A nanobody against a winged helix-turn-helix regulator

The surface this nanobody covers is made of helix, strand and loop, with a methionine and a tryptophan exposed among polar and charged side chains. It belongs to a winged helix-turn-helix transcriptional regulator from unclassified Theionarchaea.

Target sequence: MDEKKEEDFLRVISLKGTRDILKYLDKHGMAQHQQLDAFINTCTLNRRLNQLLKYSLIQHHLDKKDARREWYSLTERGKKILKHLEDMILAVEGPYIDSR

Starting nanobody: QVQLVESGGGLVQAGGSLRLSCAASGFTSSIERMTWYRQAPGKEREWVAAILTGSGFTHYADSVKGRFTISRDNAKNTVYLQMNSLKPEDTAVYYCNVLTKNSGGKFKNYWGQGTQVTVSA

All structures and binding changes here are computed from modelled interfaces, not measured. Residues are numbered sequentially along each chain, not by an antibody scheme.

At the start, the nanobody's first binding loop, CDR1, lies against target Arg69 and Trp71. CDR2 covers target Met30 and Asp63, CDR3 reaches target Gln32, Gln34, Gln35 and Trp71, and the framework meets target residues 26 to 29. Each design is made from, and compared with, the best so far, called the reference.

Mutating leucine 99 to alanine in CDR3 is predicted to be very damaging. The leucine rests against target Trp71, and with alanine the model finds no reliable binding arrangement. A methyl group is probably too short to reach the indole ring.

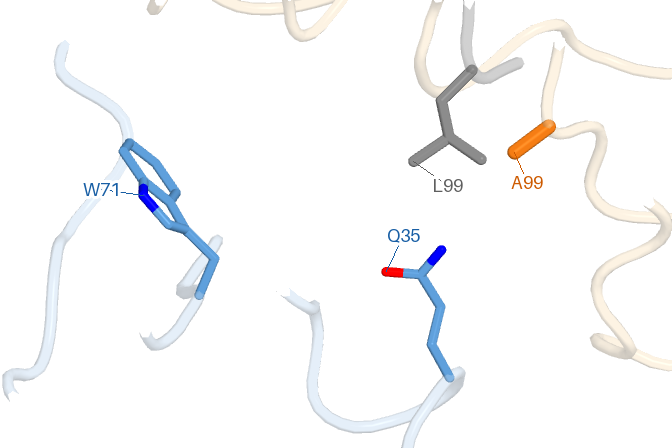
Leucine 99 to alanine beside target Gln35 and Trp71, with the old side chain gray, the new one orange and target residues blue. The close-ups each come from a single predicted structure, whose polar contacts are dashed; the text counts only contacts that most of the models share.

Changing arginine 33 to methionine in CDR1 is predicted to be advantageous. Arginine lies against target Trp71 and hydrogen-bonds to the backbone of target Met30. Methionine gives up that bond but packs against both residues, suggesting that this patch prefers an uncharged, hydrophobic partner. This design becomes the reference.

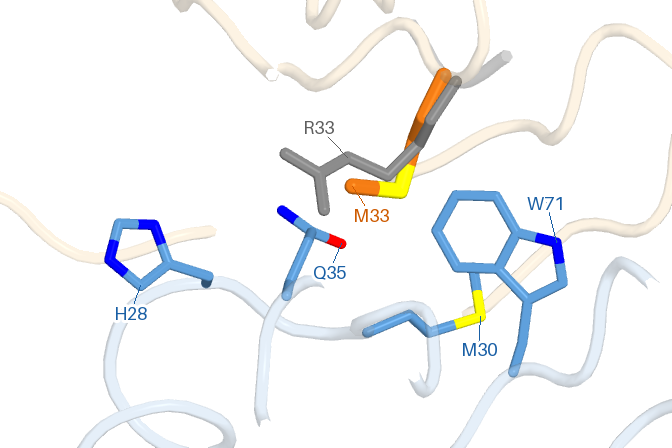
Arginine 33 to methionine, with target His28, Met30, Gln35 and Trp71.

With leucine 52 to valine and serine 55 to glutamate in CDR2, plus lysine 101 to glycine in CDR3, predicted affinity decreases sharply. In the reference, Leu52 touches target Met30 and Trp71, Ser55 bonds to target Asp63, and Lys101 to target Gln32 and Gln34. The variant cannot be placed with confidence. Lost contacts or repulsion between glutamate and Asp63 could each contribute.

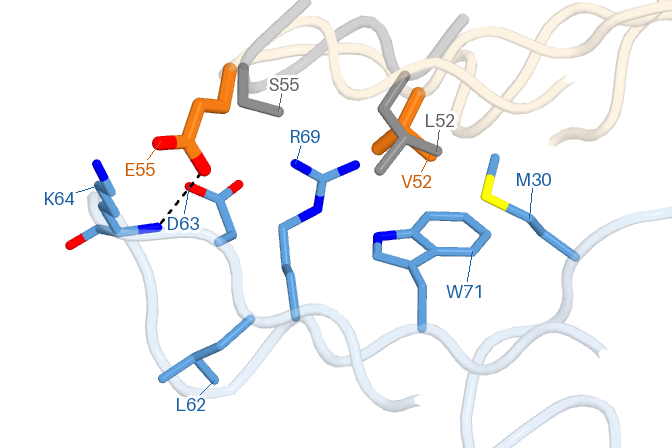
Serine 55 to glutamate and leucine 52 to valine near target Met30, Asp63 and Trp71.

Combining glutamate 32 to aspartate in CDR1, leucine 52 to asparagine and leucine 99 to isoleucine is strongly disfavored by the calculation. All three original residues touch target Trp71, and Glu32 also forms a salt bridge with target Arg69 and a hydrogen bond with target Gln32. No dependable complex emerges, perhaps because the tryptophan's surroundings change in several places at once.

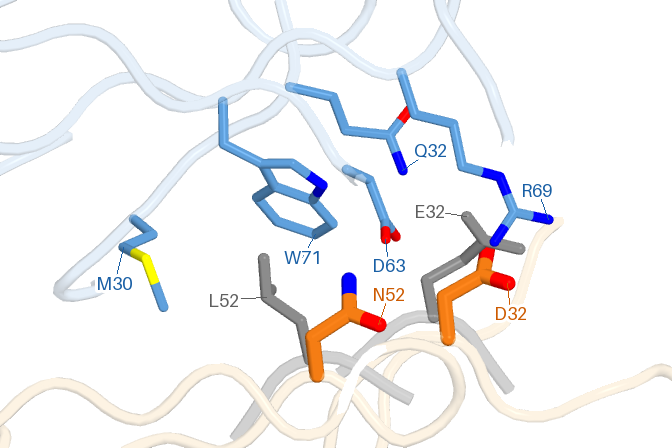
Glutamate 32 to aspartate and leucine 52 to asparagine, overlaid on the reference pose near target Met30, Arg69 and Trp71.

The design with methionine 33 to glycine, serine 55 to glycine and asparagine 109 to glutamate is predicted to be very harmful. Gly33 loses the packing against target Met30 and Trp71, and Gly55 only grazes target Asp63. In CDR3, Glu109 brushes target His28, where asparagine had no steady partner. The glycines may also loosen their loops, but the effects cannot be separated.

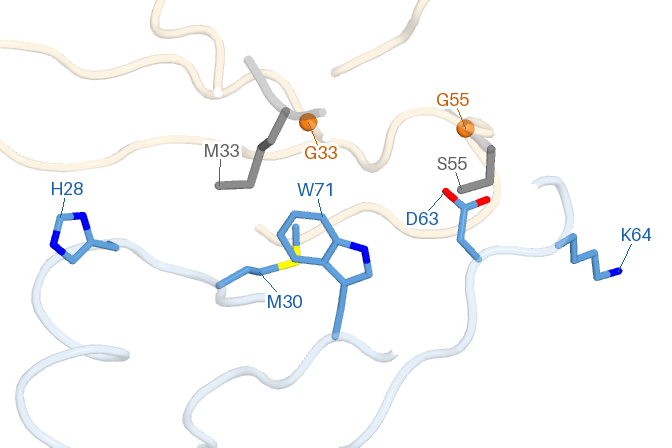
Methionine 33 and serine 55, each to glycine, with target Met30, Asp63 and Trp71.

Predicted affinity decreases steeply on mutating leucine 99 to lysine. The lysine leaves target Trp71 and scarcely reaches target Gln35, while binder Lys101 loses its bond to target Gln34. New polar contacts with target Asp63, Arg69 and Lys79 do not compensate. As with alanine, the likely cost is lost hydrophobic cover on the tryptophan.

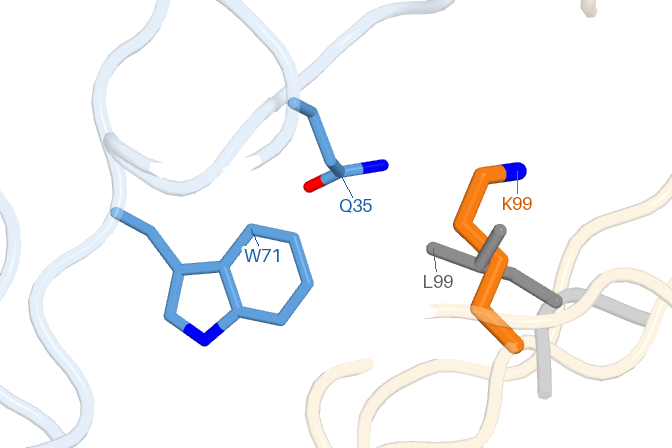
Leucine 99 to lysine beside target Gln35 and Trp71.

Together, glutamate 32 to methionine, histidine 59 to tyrosine in CDR2 and phenylalanine 107 to leucine in CDR3 are predicted to be helpful. Binder Met32 trades the glutamate's polar bonds for packing along target Arg69, still touching Trp71. Tyr59 keeps the histidine's contacts with target Met30 and Ser73, adding Gly29 and a bond to the Leu74 backbone. Leu107 lies on target Gln32, Gln34 and Gln35, as phenylalanine does, and its backbone now bonds to Gln34. All three are carried forward, their separate contributions unresolved.

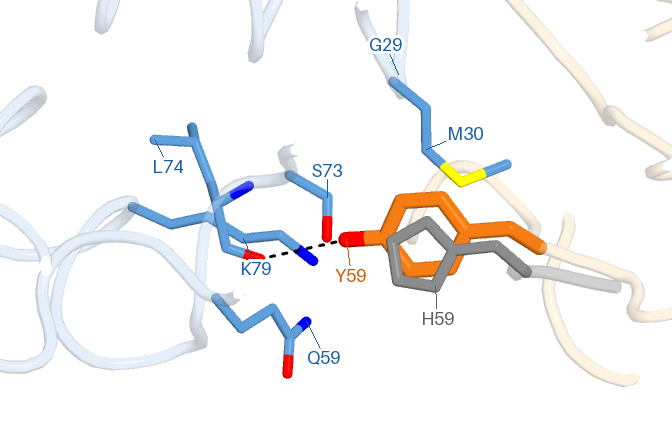
Histidine 59 to tyrosine among target Gly29, Met30, Ser73 and Leu74.

Returning tyrosine 59 to histidine is favored by the calculation and gives a new reference. Histidine touches target Gly29 and Met30 but gives up Ser73 and the bond to Leu74, so the contacts do not explain the gain. The preceding improvement presumably comes from one or both of the other mutations.

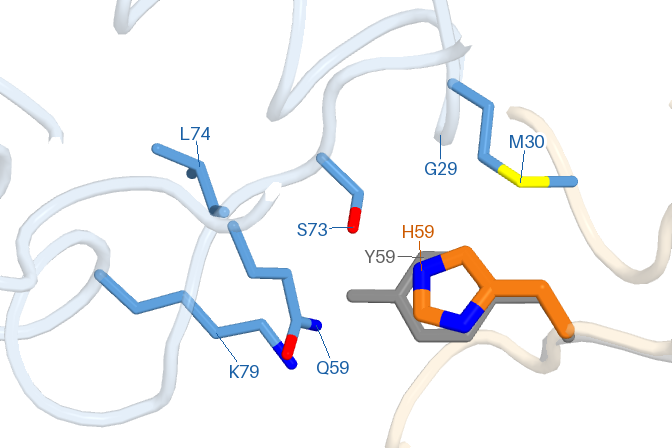
Tyrosine 59 to histidine among target Gly29, Met30, Ser73 and Leu74.

Returning leucine 107 to phenylalanine is predicted to be very damaging. The ring meets the same target glutamines, but the backbone bond to Gln34 disappears. So do bonds from binder Gly105 to target Gln34, Lys101 to target Gln32 and Thr53 to target Arg69. The smaller leucine seems to let CDR3 settle within hydrogen-bonding distance.

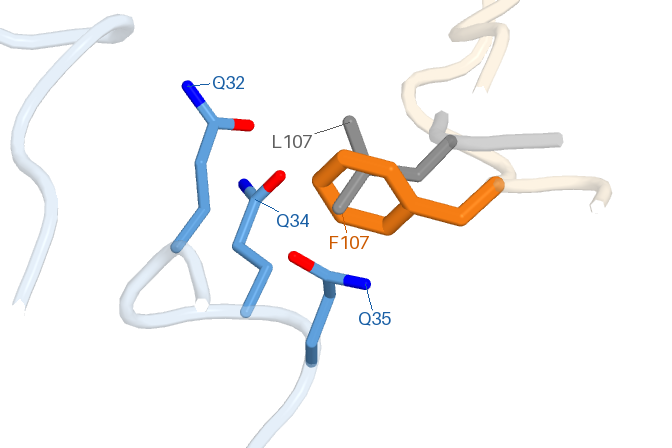
Leucine 107 to phenylalanine against target Gln32, Gln34 and Gln35.

Mutating glycine 105 to serine in CDR3 is predicted to be tolerated, with essentially no change. The backbone bond to target Gln34 persists, and serine adds a bond to target Arg68. An exposed hydrogen bond may do little more than replace one with water. The reference keeps glycine.

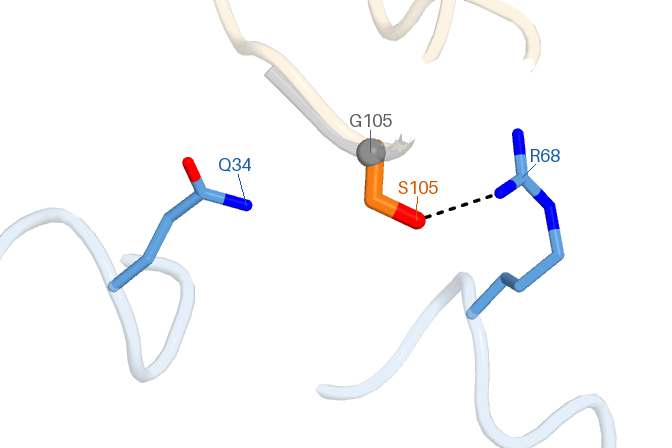
Glycine 105 to serine, with target Gln34 and Arg68.

With alanine 50 to leucine in CDR2, predicted affinity increases. Alanine hardly reaches target Met30, whereas leucine packs against it and Gly29. Binder Met33 and His59 lose their contacts with Met30, so leucine appears to take over that surface with a better fit. It joins the reference.

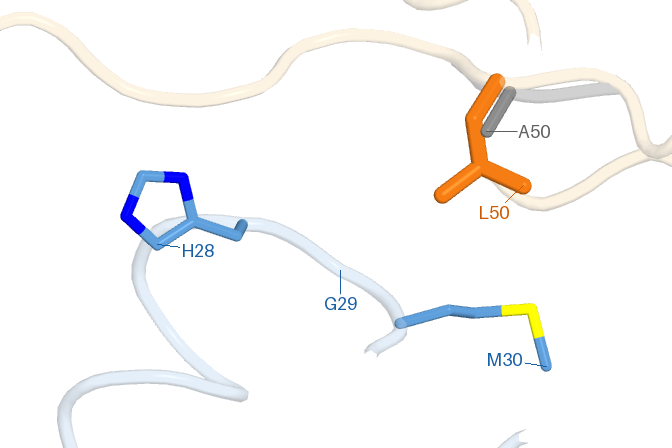
Alanine 50 to leucine beside target His28, Gly29 and Met30.

The calculation strongly disfavors methionine 33 to aspartate. Methionine lies on target Trp71, and the variant has no convincing docked position. A short carboxylate is costly to strip of water and probably cannot supply the packing that methionine, or even arginine, provides.

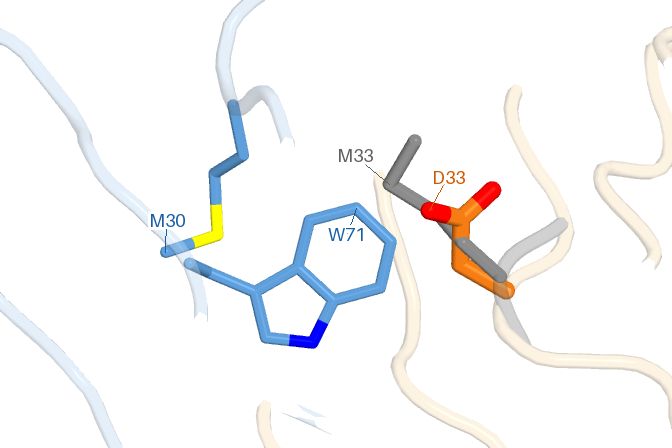
Methionine 33 to aspartate, overlaid on the reference pose with target Met30 and Trp71.

A design combining leucine 50 to tyrosine, lysine 106 to arginine and asparagine 109 to aspartate is predicted to be very harmful. No reliable complex is found. In the reference, the two CDR3 residues only skim target Gln34 and Gln35, while Leu50 sits against target Gly29 and Met30. Crowding by tyrosine is thus a plausible but unproven cause.

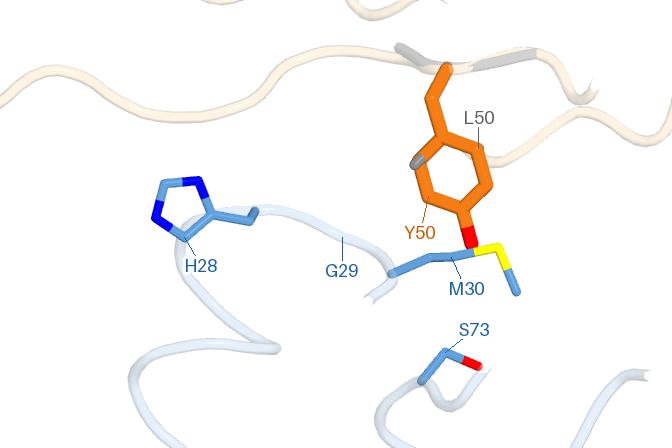
Leucine 50 to tyrosine, overlaid on the reference pose near target Gly29, Met30 and Ser73.

When leucine 107 to phenylalanine is repeated with binder Leu50 present, predicted affinity decreases. Packing on the target glutamines survives, but the backbone bonds from binder positions 105 and 107 to Gln34 are again lost. Binder Lys101 and Asn102 also let go of target Arg68, consistent with the ring displacing the loop.

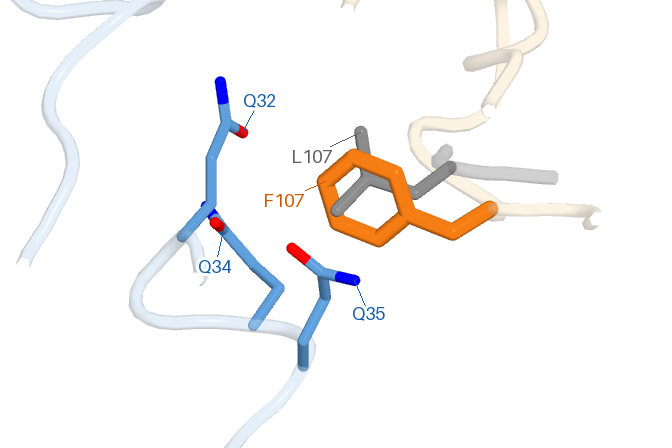
Leucine 107 to phenylalanine, with target Gln32, Gln34 and Gln35.

Mutating leucine 50 to alanine, glycine 54 to aspartate in CDR2 and leucine 107 to phenylalanine is predicted to be severely damaging. The model cannot settle on a binding mode. Two mutations remove favored leucines from target Met30 and the glutamines. The third puts an acid where the glycine backbone bonds to target Asp63, which may add repulsion.

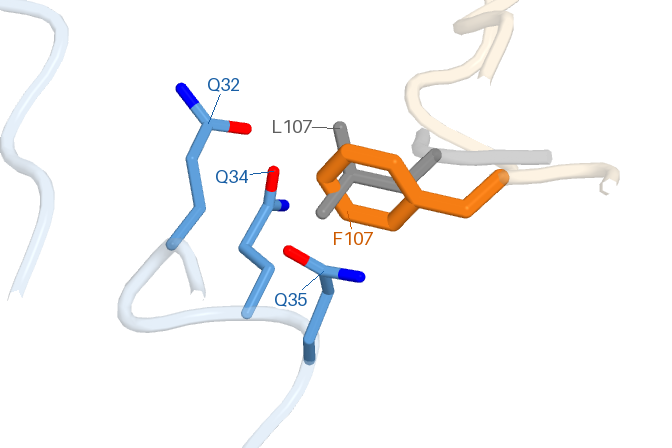
Leucine 107 to phenylalanine in the combined design, beside target Gln32, Gln34 and Gln35.

Serine 55 to tyrosine is disfavored by the calculation. Serine bonds to target Asp63 through both backbone and hydroxyl, whereas tyrosine merely leans on it. Binder Leu52 and Gly54 also lose hold of Asp63, and new packing elsewhere on target Met30 and Arg68 does not make up the difference. The carboxylate apparently suits a compact turn of hydrogen-bond donors.

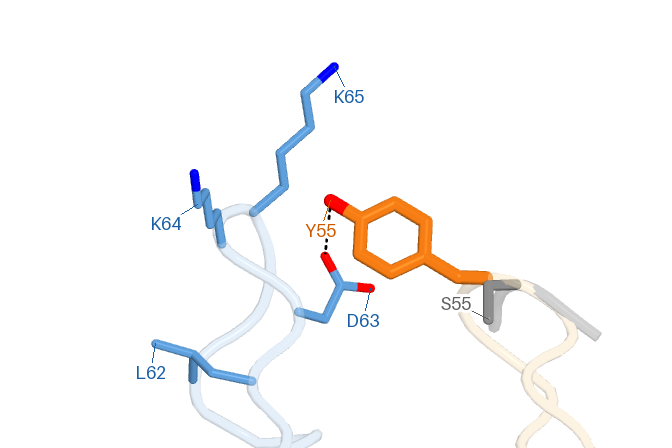
Serine 55 to tyrosine near target Leu62, Asp63, Lys64 and Lys65.

Predicted affinity decreases greatly with isoleucine 31 to tryptophan in CDR1, leucine 52 to tyrosine and leucine 107 to glutamate. Ile31 only grazes target Arg69, but Leu52 fits among target Met30, Asp63 and Trp71, and Leu107 covers the glutamines. Added bulk or charge could be responsible, though the modelled complex is too uncertain to tell.

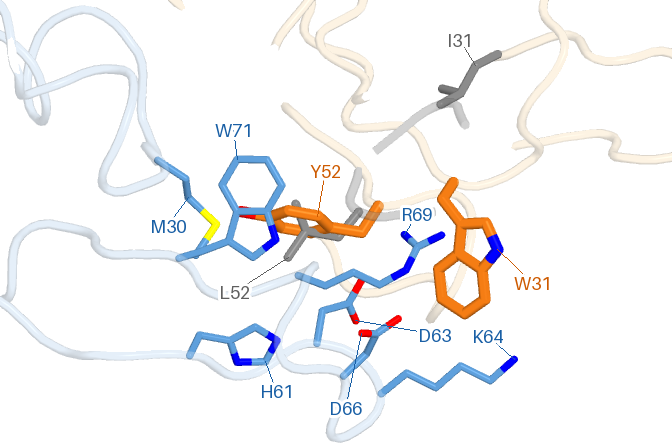
Leucine 52 to tyrosine and isoleucine 31 to tryptophan, overlaid on the reference pose near target Met30, Asp63, Arg69 and Trp71.

Methionine 32 to alanine, lysine 106 to glutamine and leucine 107 to histidine are together predicted to be very harmful. The variant yields no trustworthy placement. Alanine probably forfeits the methionine's packing on target Arg69 and Trp71, and histidine puts a ring back over the glutamines. Lys106 has little contact to lose, but no mutation is isolated here.

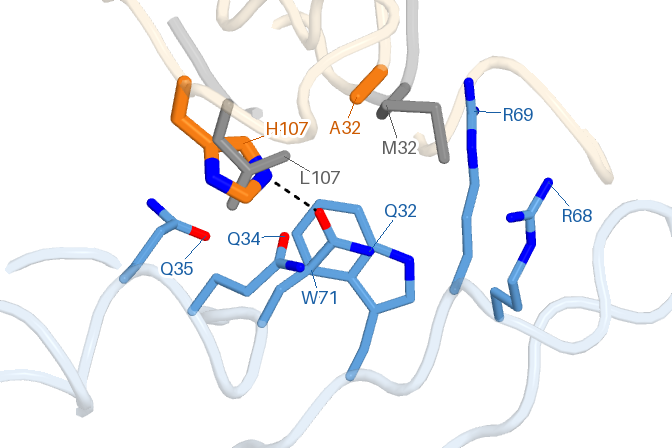
Leucine 107 to histidine and methionine 32 to alanine, with target Gln32, Gln34, Arg69 and Trp71.

The best design overall carries glutamate 32 to methionine, arginine 33 to methionine, alanine 50 to leucine and phenylalanine 107 to leucine. The calculation strongly favors it over the start and models its interface with confidence.

Final nanobody: QVQLVESGGGLVQAGGSLRLSCAASGFTSSIMMMTWYRQAPGKEREWVALILTGSGFTHYADSVKGRFTISRDNAKNTVYLQMNSLKPEDTAVYYCNVLTKNSGGKLKNYWGQGTQVTVSA

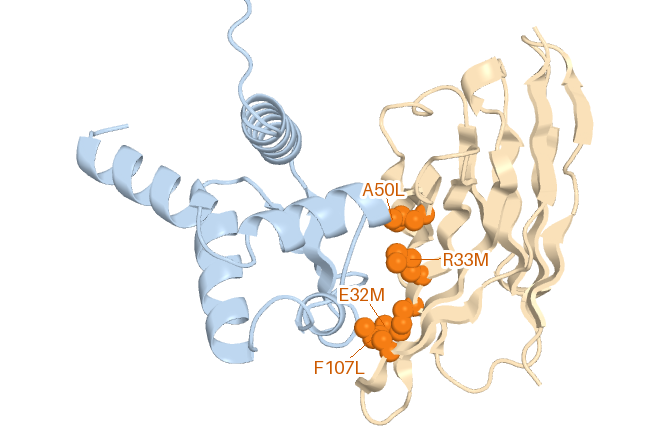
The whole final complex, with the target pale blue, the binder pale orange and side chains that differ from the start as orange spheres.

The predictions favor a binder that covers target Met30 and Trp71 with medium-sized, nonaromatic hydrophobic side chains: methionine at 33 and leucine at 50 and 99. Binder Met32 and Leu52 belong to the same cluster, although their evidence comes from combined mutations. Around it, the predictions favor serine at 55, bonding alongside Gly54 to target Asp63, and leucine at 107, which accompanies backbone bonds from CDR3 to target Gln34. Framework Tyr37, Glu44 and Trp47 hold the target's 26 to 29 segment in the model, but are untested.

The changes to avoid, by the same predictions, are a short or charged side chain at binder position 33 or 99, tyrosine at 55 or 59, and phenylalanine at 107. An extra side-chain hydrogen bond, as at 59 or 105, brings no predicted gain in itself. The calculation prefers close hydrophobic fit that leaves the surrounding backbone hydrogen bonds in place.